The starting design is a 94-residue minibinder set against 6-carboxy-5,6,7,8-tetrahydropterin synthase from Gammaproteobacteria. All structures here are computed, and each mutation's effect is inferred from a prediction of the interface, not measured.

Target sequence: MYSIITKVTYEYAHRLMYHQGKCRHVHGHSGEVTVELTASVLNENGFVMDFNDIKTPLKQWINEHWDHAYLANRHDPLLPTLQANGMKIFIFDAEPSAEVMAAFLYWKINDFITRPEVRVKRVTVRETCTGSASYEPEHH

Starting design: GDERRIRVKKTVNVDGVEVSITFDLDLRRVEDGWEIVDAKAEASSDSDDPYKVNVNALPRQDGDNYQLPFMVKATDPDGEERETLGFVNIRIDN

Co-folded model of the target and the binder:
Amino acid sequence: MYSIITKVTYEYAHRLMYHQGKCRHVHGHSGEVTVELTASVLNENGFVMDFNDIKTPLKQWINEHWDHAYLANRHDPLLPTLQANGMKIFIFDAEPSAEVMAAFLYWKINDFITRPEVRVKRVTVRETCTGSASYEPEHH
Amino acid sequence: GDERRIRVKKTVNVDGVEVSITFDLDLRRVEDGWEIVDAKAEASSDSDDPYKVNVNALPRQDGDNYQLPFMVKATDPDGEERETLGFVNIRIDN
């Protein structure tokens, strides 16, 4: 099994509405997503997949939807005010935790996979130098 | 018996688009209740506008018998997509 890793960075803000501590307040991160792809068979160039074929569409999607955005639970009472002021927003039907972000990107990245031999192994979202969350589905 | 099928309905708003989702869940009895062994989902727009709606029930994580993650995508006639991740919380009576 061969694997490759690529990374994309972005800036965002969020809050975790039900958090009992500081994370219930709006705060921001310099975020980083790490994507691990695997294949058992290399292509003619000896690649799992060309890094640019995954990194470019992922970076474009993140730049459009998450970079410099407020990531929000759809029930967030701040949304009407932020929307009325034209803020860039991405909405989840869940708390916008690093775990939820990683899960979303894991499934979204499958839209960019062009080889049937390639699979997304794991997506990791890093919020700080020491804090990250990963998503890797058990089975399906 | 040891097997059951249930249907769960949920309405979500995907960036201004109202979407109705129906989940068909296959359940198996386990020691302390029921576990989900299969999930299928179908969705439609509730809007007067002609959106194409796709929903995918996602695999559950180990140890989570009561929450089903899903992805929903709504596409307008111009091809613009709206999408998000959500969860349906499941209560299963014995």

The binder's seventh strand runs beside a target strand, with hydrogen bonds from Thr84 to the backbone of target Ile91 and between the backbones of Leu85 and target Asp93. Binder Leu58, Pro59, Met71, Leu85 and Phe87 cover a helical face of the target bearing Val100, Ala103, Phe104 and Trp107. Around them, binder Lys10, Lys73 and Glu83 form salt bridges with target Asp93, Asp111 and Lys108, respectively. Each step mutates the parent, the best design so far, and is judged against it.

The first step changes glutamine 61 to isoleucine in the binder's fifth strand, where the glutamine rests against target Tyr135. The variant comes out behind in the prediction and has no reliable placement on the target. A branched, nonpolar side chain may suit this spot less well than a flexible amide.

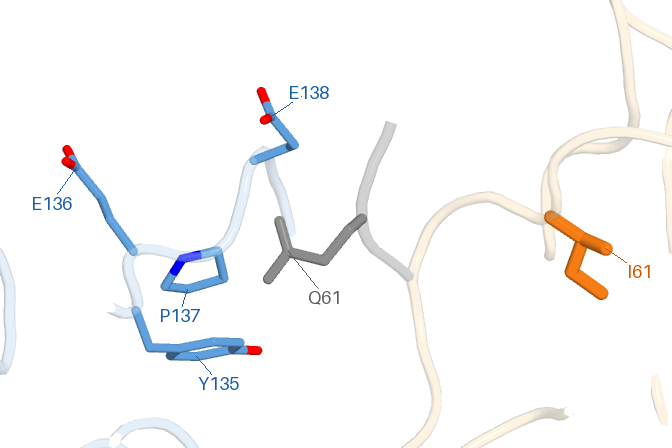
Glutamine 61 to isoleucine, laid onto the parent's pose near target Tyr135 and Glu138, with the old side chain gray, the new one orange and target residues blue. In every panel, a dashed line is a polar contact in that particular model; a bond that most other predictions lack is treated as absent in the text.

Next comes phenylalanine 87 to isoleucine, replacing a seventh-strand ring that lies against target Ala94 and Val100. This is predicted to strengthen binding, and the variant becomes the parent. Ile87 keeps the Ala94 contact and adds a backbone hydrogen bond to target Asp93, perhaps because isoleucine favors an extended strand. Elsewhere, binder Arg60 engages target Tyr135 and the Glu136 backbone, while binder Pro59 leaves target Trp107 and binder Asp62 moves away from the like charge of target Glu138.

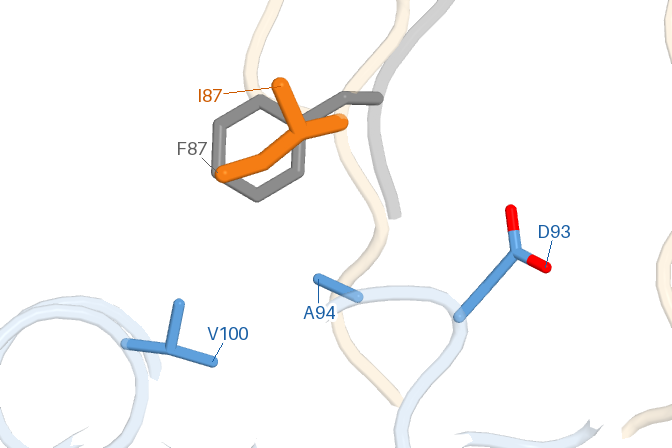
Phenylalanine 87 to isoleucine, with target Asp93, Ala94 and Val100.

Threonine 84 to phenylalanine alters the residue that hydrogen bonds to the backbone of target Ile91. It is expected to hurt badly, and the model cannot settle on a complex. The ring has no hydroxyl to offer and probably crowds the junction between the strands.

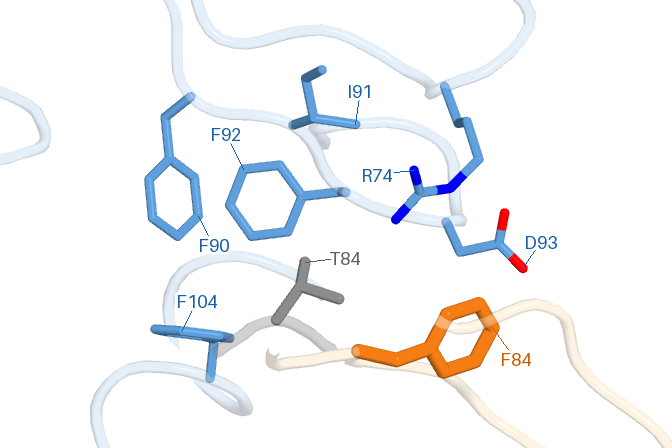
Threonine 84 to phenylalanine, with target Arg74, Ile91 and Asp93.

The following step pairs leucine 85 to lysine with isoleucine 87 to methionine. Both old residues bond backbone to backbone with target Asp93; Leu85 also touches target Ala103, Phe104 and Trp107, and Ile87 touches Ala94. The pair falls far behind in the prediction, with no dependable pose. Burying a charge among nonpolar residues is usually costly, but this step cannot separate the two mutations.

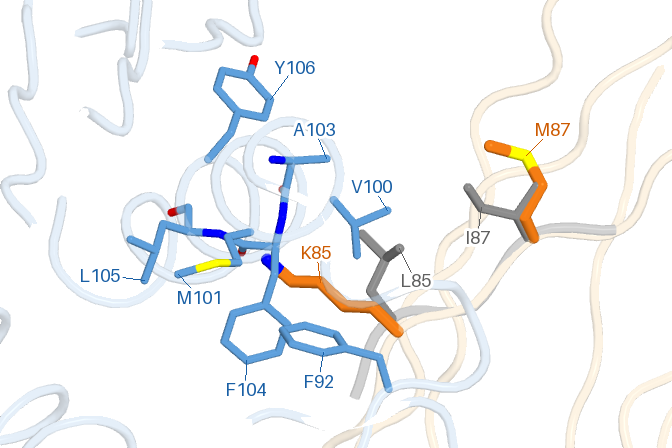
Leucine 85 to lysine and isoleucine 87 to methionine, laid onto the parent's pose near target Phe92, Ala103 and Phe104.

Leucine 58 to isoleucine comes with glycine 86 to aspartate. Leu58, in the fourth strand, leans on target Trp107, while Gly86 just grazes target Asp93 and Ala94. Predicted binding weakens sharply, and the binder's placement becomes uncertain. An aspartate beside target Asp93 could be repelled, though the altered shape at position 58 may also matter.

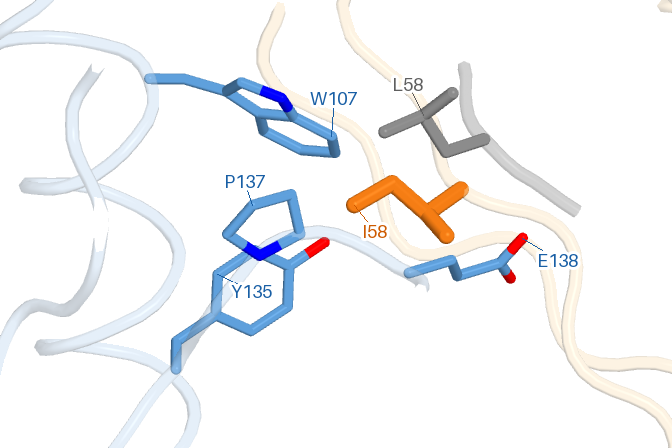
Leucine 58 to isoleucine, laid onto the parent's pose near target Trp107 and Pro137.

Methionine 71 to isoleucine is then combined with isoleucine 87 to phenylalanine, the starting residue. Met71, in the sixth strand, lies against target Phe104 and Trp107, and Ile87 meets target Asp93 and Ala94. The prediction puts this variant far behind and yields no trustworthy complex. Undoing the earlier gain at position 87 plausibly accounts for part of the loss.

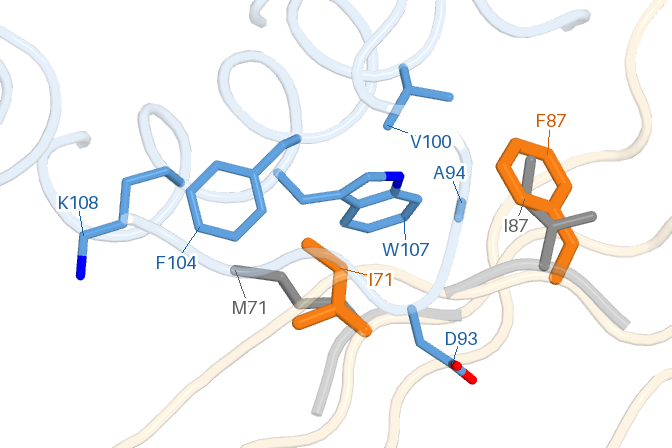
Methionine 71 to isoleucine and isoleucine 87 to phenylalanine, with target Ala94, Phe104 and Trp107.

Leucine 85 to valine shortens the side chain that meets target Ala103, Phe104 and Trp107. The mutation is expected to hurt. Val85 keeps its backbone bond and picks up target Phe92 but no longer reaches Ala103, and binder Ile87 loses its bond to target Asp93. Valine probably underfills the space, despite new contacts from binder Asn13 to target Arg74 and binder Leu58 to target Pro137.

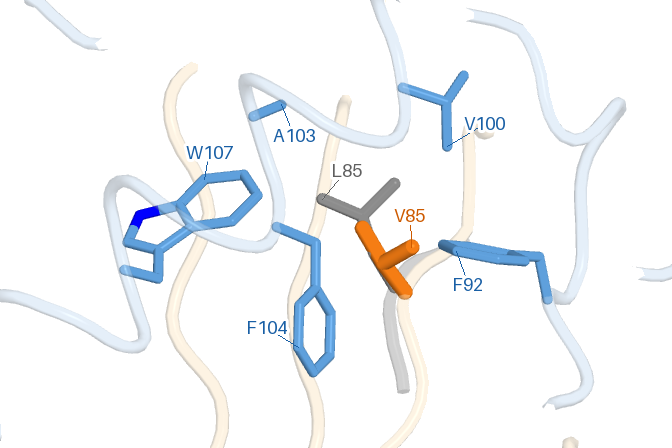
Leucine 85 to valine, with target Phe92, Ala103, Phe104 and Trp107.

Another step makes asparagine 13 to leucine and lysine 73 to histidine. Asn13, in the first strand, only brushes target Arg74, whereas Lys73, in the sixth, forms a salt bridge with target Asp111. Together they are predicted to weaken binding greatly, leaving no credible pose. Histidine is shorter and mostly neutral, so a lost salt bridge is a likely, though unisolated, cause.

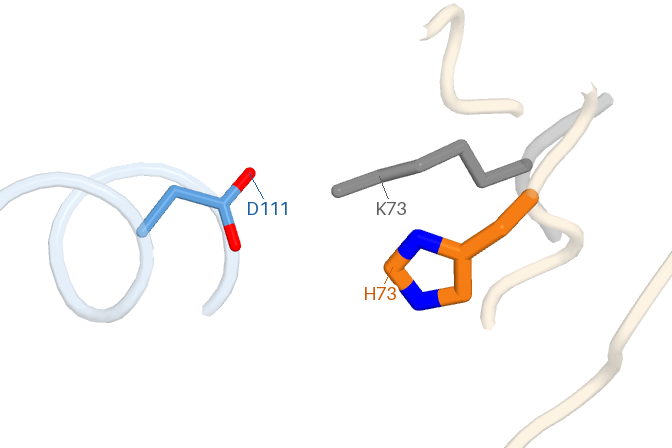
Lysine 73 to histidine, laid onto the parent's pose beside target Asp111.

Threonine 84 to serine and leucine 85 to phenylalanine change neighbors that bond to target Ile91 and Asp93, with Leu85 also reaching the helical face. This variant comes out behind in the prediction. Ser84 bonds to target Arg74 instead of Ile91, Phe85 spreads to target Phe92 and Val100, and binder Glu83 slips off target Phe104. The wider contact may not repay the lost Ile91 bond, or the ring may be too bulky.

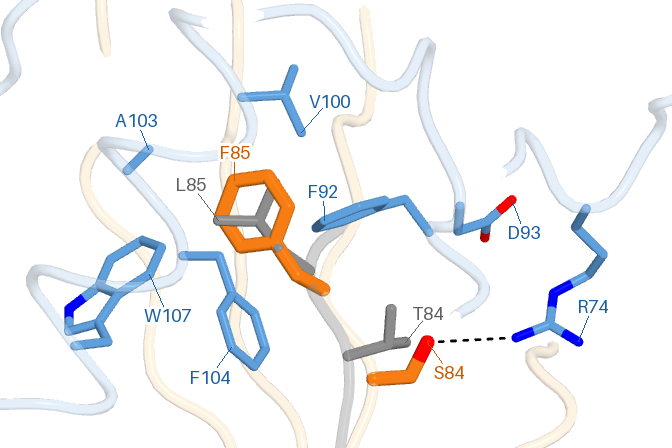
Threonine 84 to serine and leucine 85 to phenylalanine, with target Arg74, Phe92 and Phe104.

Isoleucine 87 to methionine is now made alone, at the contact with target Asp93 and Ala94. A large loss of binding is predicted, and no convincing complex emerges. Flexible, unbranched methionine may support the strand less well. This mutation could by itself explain the earlier result with Lys85, so the lysine's own cost remains unknown.

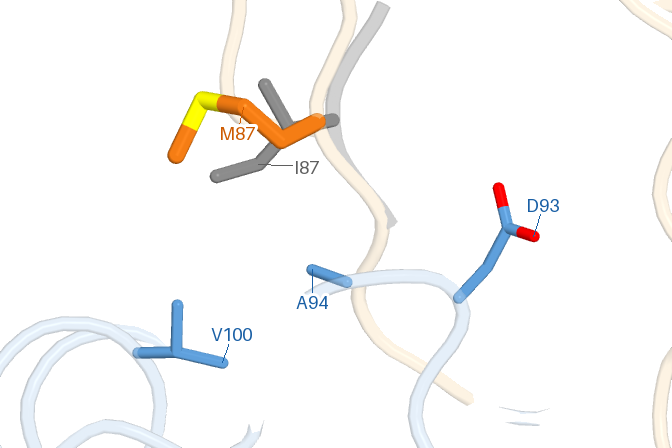
Isoleucine 87 to methionine, with target Asp93, Ala94 and Val100.

Methionine 71 to isoleucine, also alone, changes the side chain over target Phe104 and Trp107. The prediction is essentially unchanged, and the parent stays. Ile71 touches only Phe104 and binder Arg60 loses its contacts, but binder Pro59 returns to target Trp107 and binder Leu85 reaches target Phe92. These shifts may cancel. The earlier double mutant's loss therefore points to Phe87 or to the combination.

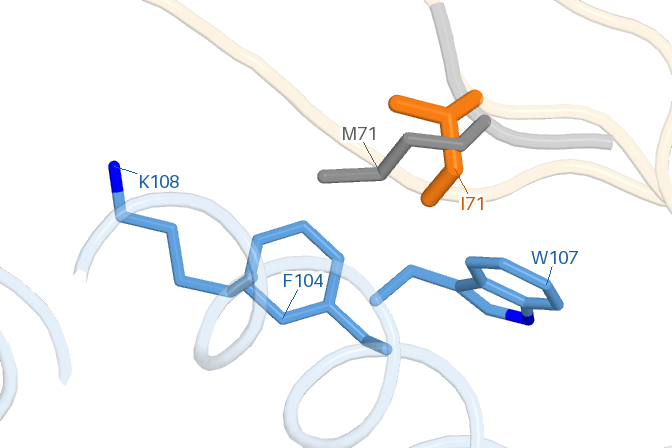
Methionine 71 to isoleucine, with target Phe104, Trp107 and Lys108.

Arginine 60 to tyrosine is paired with lysine 73 to phenylalanine. Arg60, in the fifth strand, lies along target Tyr135 and hydrogen bonds to it and the Glu136 backbone; Lys73 pairs with target Asp111. The mutations are expected to hurt severely, and the model cannot place the binder with confidence. Phenylalanine cannot make the salt bridge, which may explain the loss, though Tyr60 could contribute.

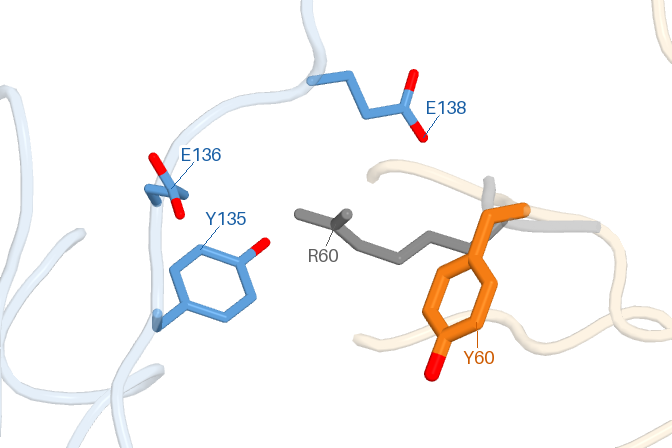
Arginine 60 to tyrosine, laid onto the parent's pose near target Tyr135, Glu136 and Glu138.

Threonine 11 to tyrosine, in the first strand, accompanies methionine 71 to isoleucine. Thr11 is marginally in contact with target Arg74, and Met71 covers target Phe104 and Trp107. The pair is predicted to weaken binding. Both new residues keep those contacts, and binder Glu81 moves away from the like charge of target Asp111, so the contacts do not explain the result. Since Ile71 alone made little difference, Tyr11 or the combination is the likelier cause.

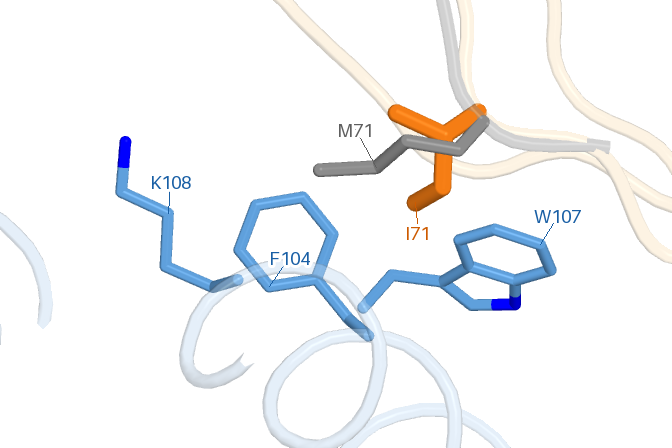
Methionine 71 to isoleucine in the double mutant, with target Phe104, Trp107 and Lys108.

Phenylalanine 70 to asparagine replaces a sixth-strand ring that skims target Asp93 and Trp107. The variant comes out level in the prediction and is not kept. Asn70 makes no lasting target contact, suggesting the ring adds little to the interface. Binder Ile87 loses its bond to target Asp93, but binder Thr84 gains one to that residue's backbone and binder Leu58 reaches target Pro137.

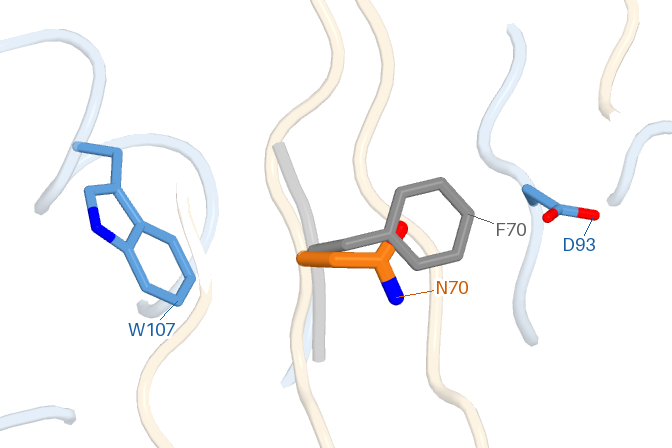
Phenylalanine 70 to asparagine, with target Asp93 and Trp107.

Isoleucine 87 to valine trims one carbon from the residue that meets target Asp93 and Ala94. The variant comes out behind in the prediction. Val87 keeps both interactions, so the contacts give no clear reason. Isoleucine's extra bulk may simply fit more snugly, which would mean that branching alone is not enough.

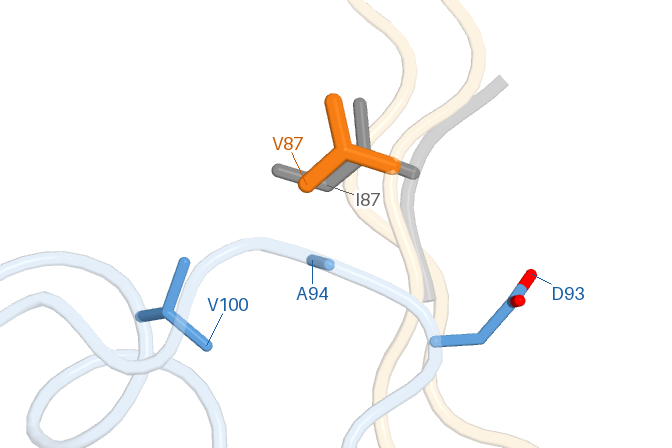
Isoleucine 87 to valine, with target Asp93, Ala94 and Val100.

Methionine 71 to phenylalanine puts a ring where the methionine meets target Phe104 and Trp107. This is expected to help, and the variant becomes the parent. Phe71 keeps both contacts and extends to target Lys108, while binder Leu58 reaches target Pro137 and binder Leu85 reaches target Val100. A broad, rigid ring probably covers this aromatic patch better than methionine or isoleucine does.

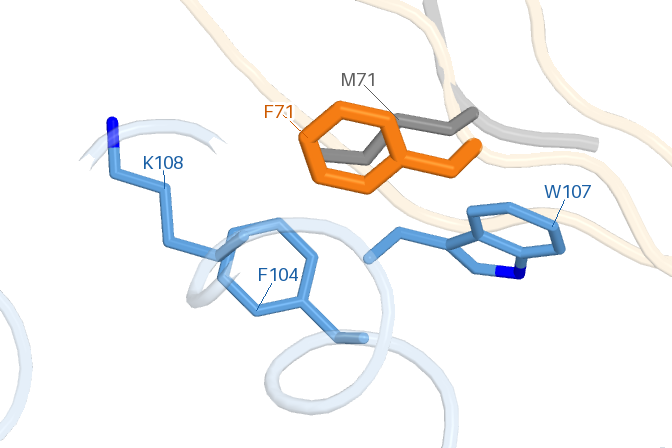
Methionine 71 to phenylalanine, with target Phe104, Trp107 and Lys108.

The next step joins arginine 60 to serine with lysine 73 to arginine. In the parent, Arg60 hydrogen bonds to target Tyr135 and Lys73 pairs with target Asp111. The variant comes out ahead in the prediction, and both mutations are carried forward. Ser60 has no persistent target contact, while Arg73 keeps the salt bridge despite sitting near the positive target Lys108. Arginine's broad charged group may suit Asp111 better, but neither mutation is tested alone.

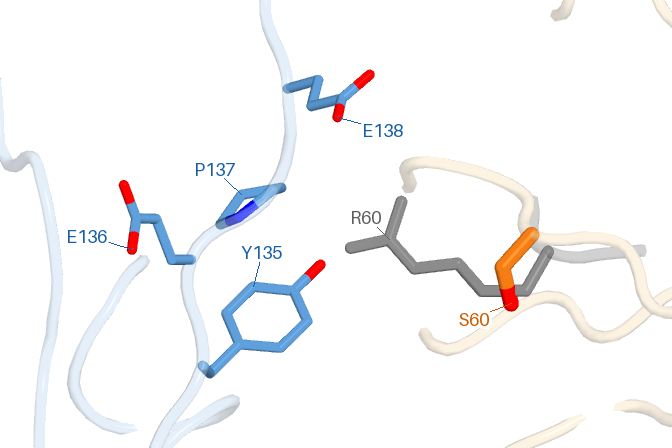
Arginine 60 to serine, with target Tyr135, Glu136 and Glu138.

Aspartate 15 to asparagine removes a charge from a binder loop that has no regular contact with the target. Predicted binding stays about the same, and the parent is retained. Asn15 makes only a glancing contact with target Ile91, probably too peripheral to matter.

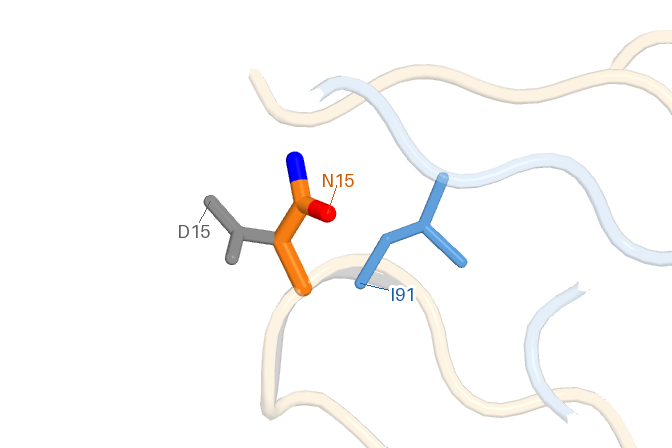
Aspartate 15 to asparagine, with target Ile91.

The best design overall carries Ser60, Phe71, Arg73 and Ile87. It comes out far ahead of the start in the prediction, with a confidently modelled interface.

Final design: GDERRIRVKKTVNVDGVEVSITFDLDLRRVEDGWEIVDAKAEASSDSDDPYKVNVNALPSQDGDNYQLPFFVRATDPDGEERETLGIVNIRIDN

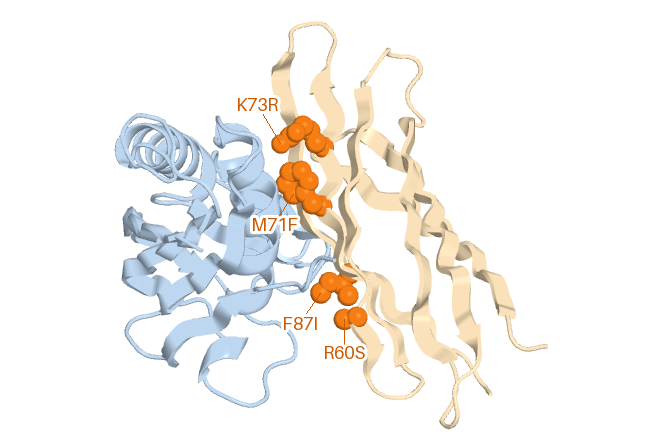
The final complex, with the target pale blue, the binder pale orange and side chains that differ from the start as orange spheres.

For this target, the predictions favor a binder strand paired with target Ile91 to Asp93, with closely fitted side chains along it. Binder position 84 does best as threonine, bonded to the Ile91 backbone. Position 85 does best as leucine, against target Phe92, Val100, Ala103 and Phe104. Position 87 prefers isoleucine, beside target Ala94, over phenylalanine, methionine or valine.

Over target Phe104, Trp107 and Lys108, the predictions favor an aromatic ring at binder position 71, with binder Leu58 next to target Trp107 and Pro137. At the rim they favor a long, positive side chain at position 73 facing target Asp111. The final model also has salt bridges from binder Glu81 and Glu83 to target Lys108 and from binder Lys10 to target Asp93, though no step tests these. Binder positions 15 and 70 appear tolerant, and the Arg60 contacts appear dispensable.

The predictions disfavor a bulky ring at binder position 84, valine at 85 and isoleucine at 61. Lysine or phenylalanine at 85, aspartate at 86, tyrosine at 11 and uncharged residues at 73 also call for caution, although each appears only alongside another mutation.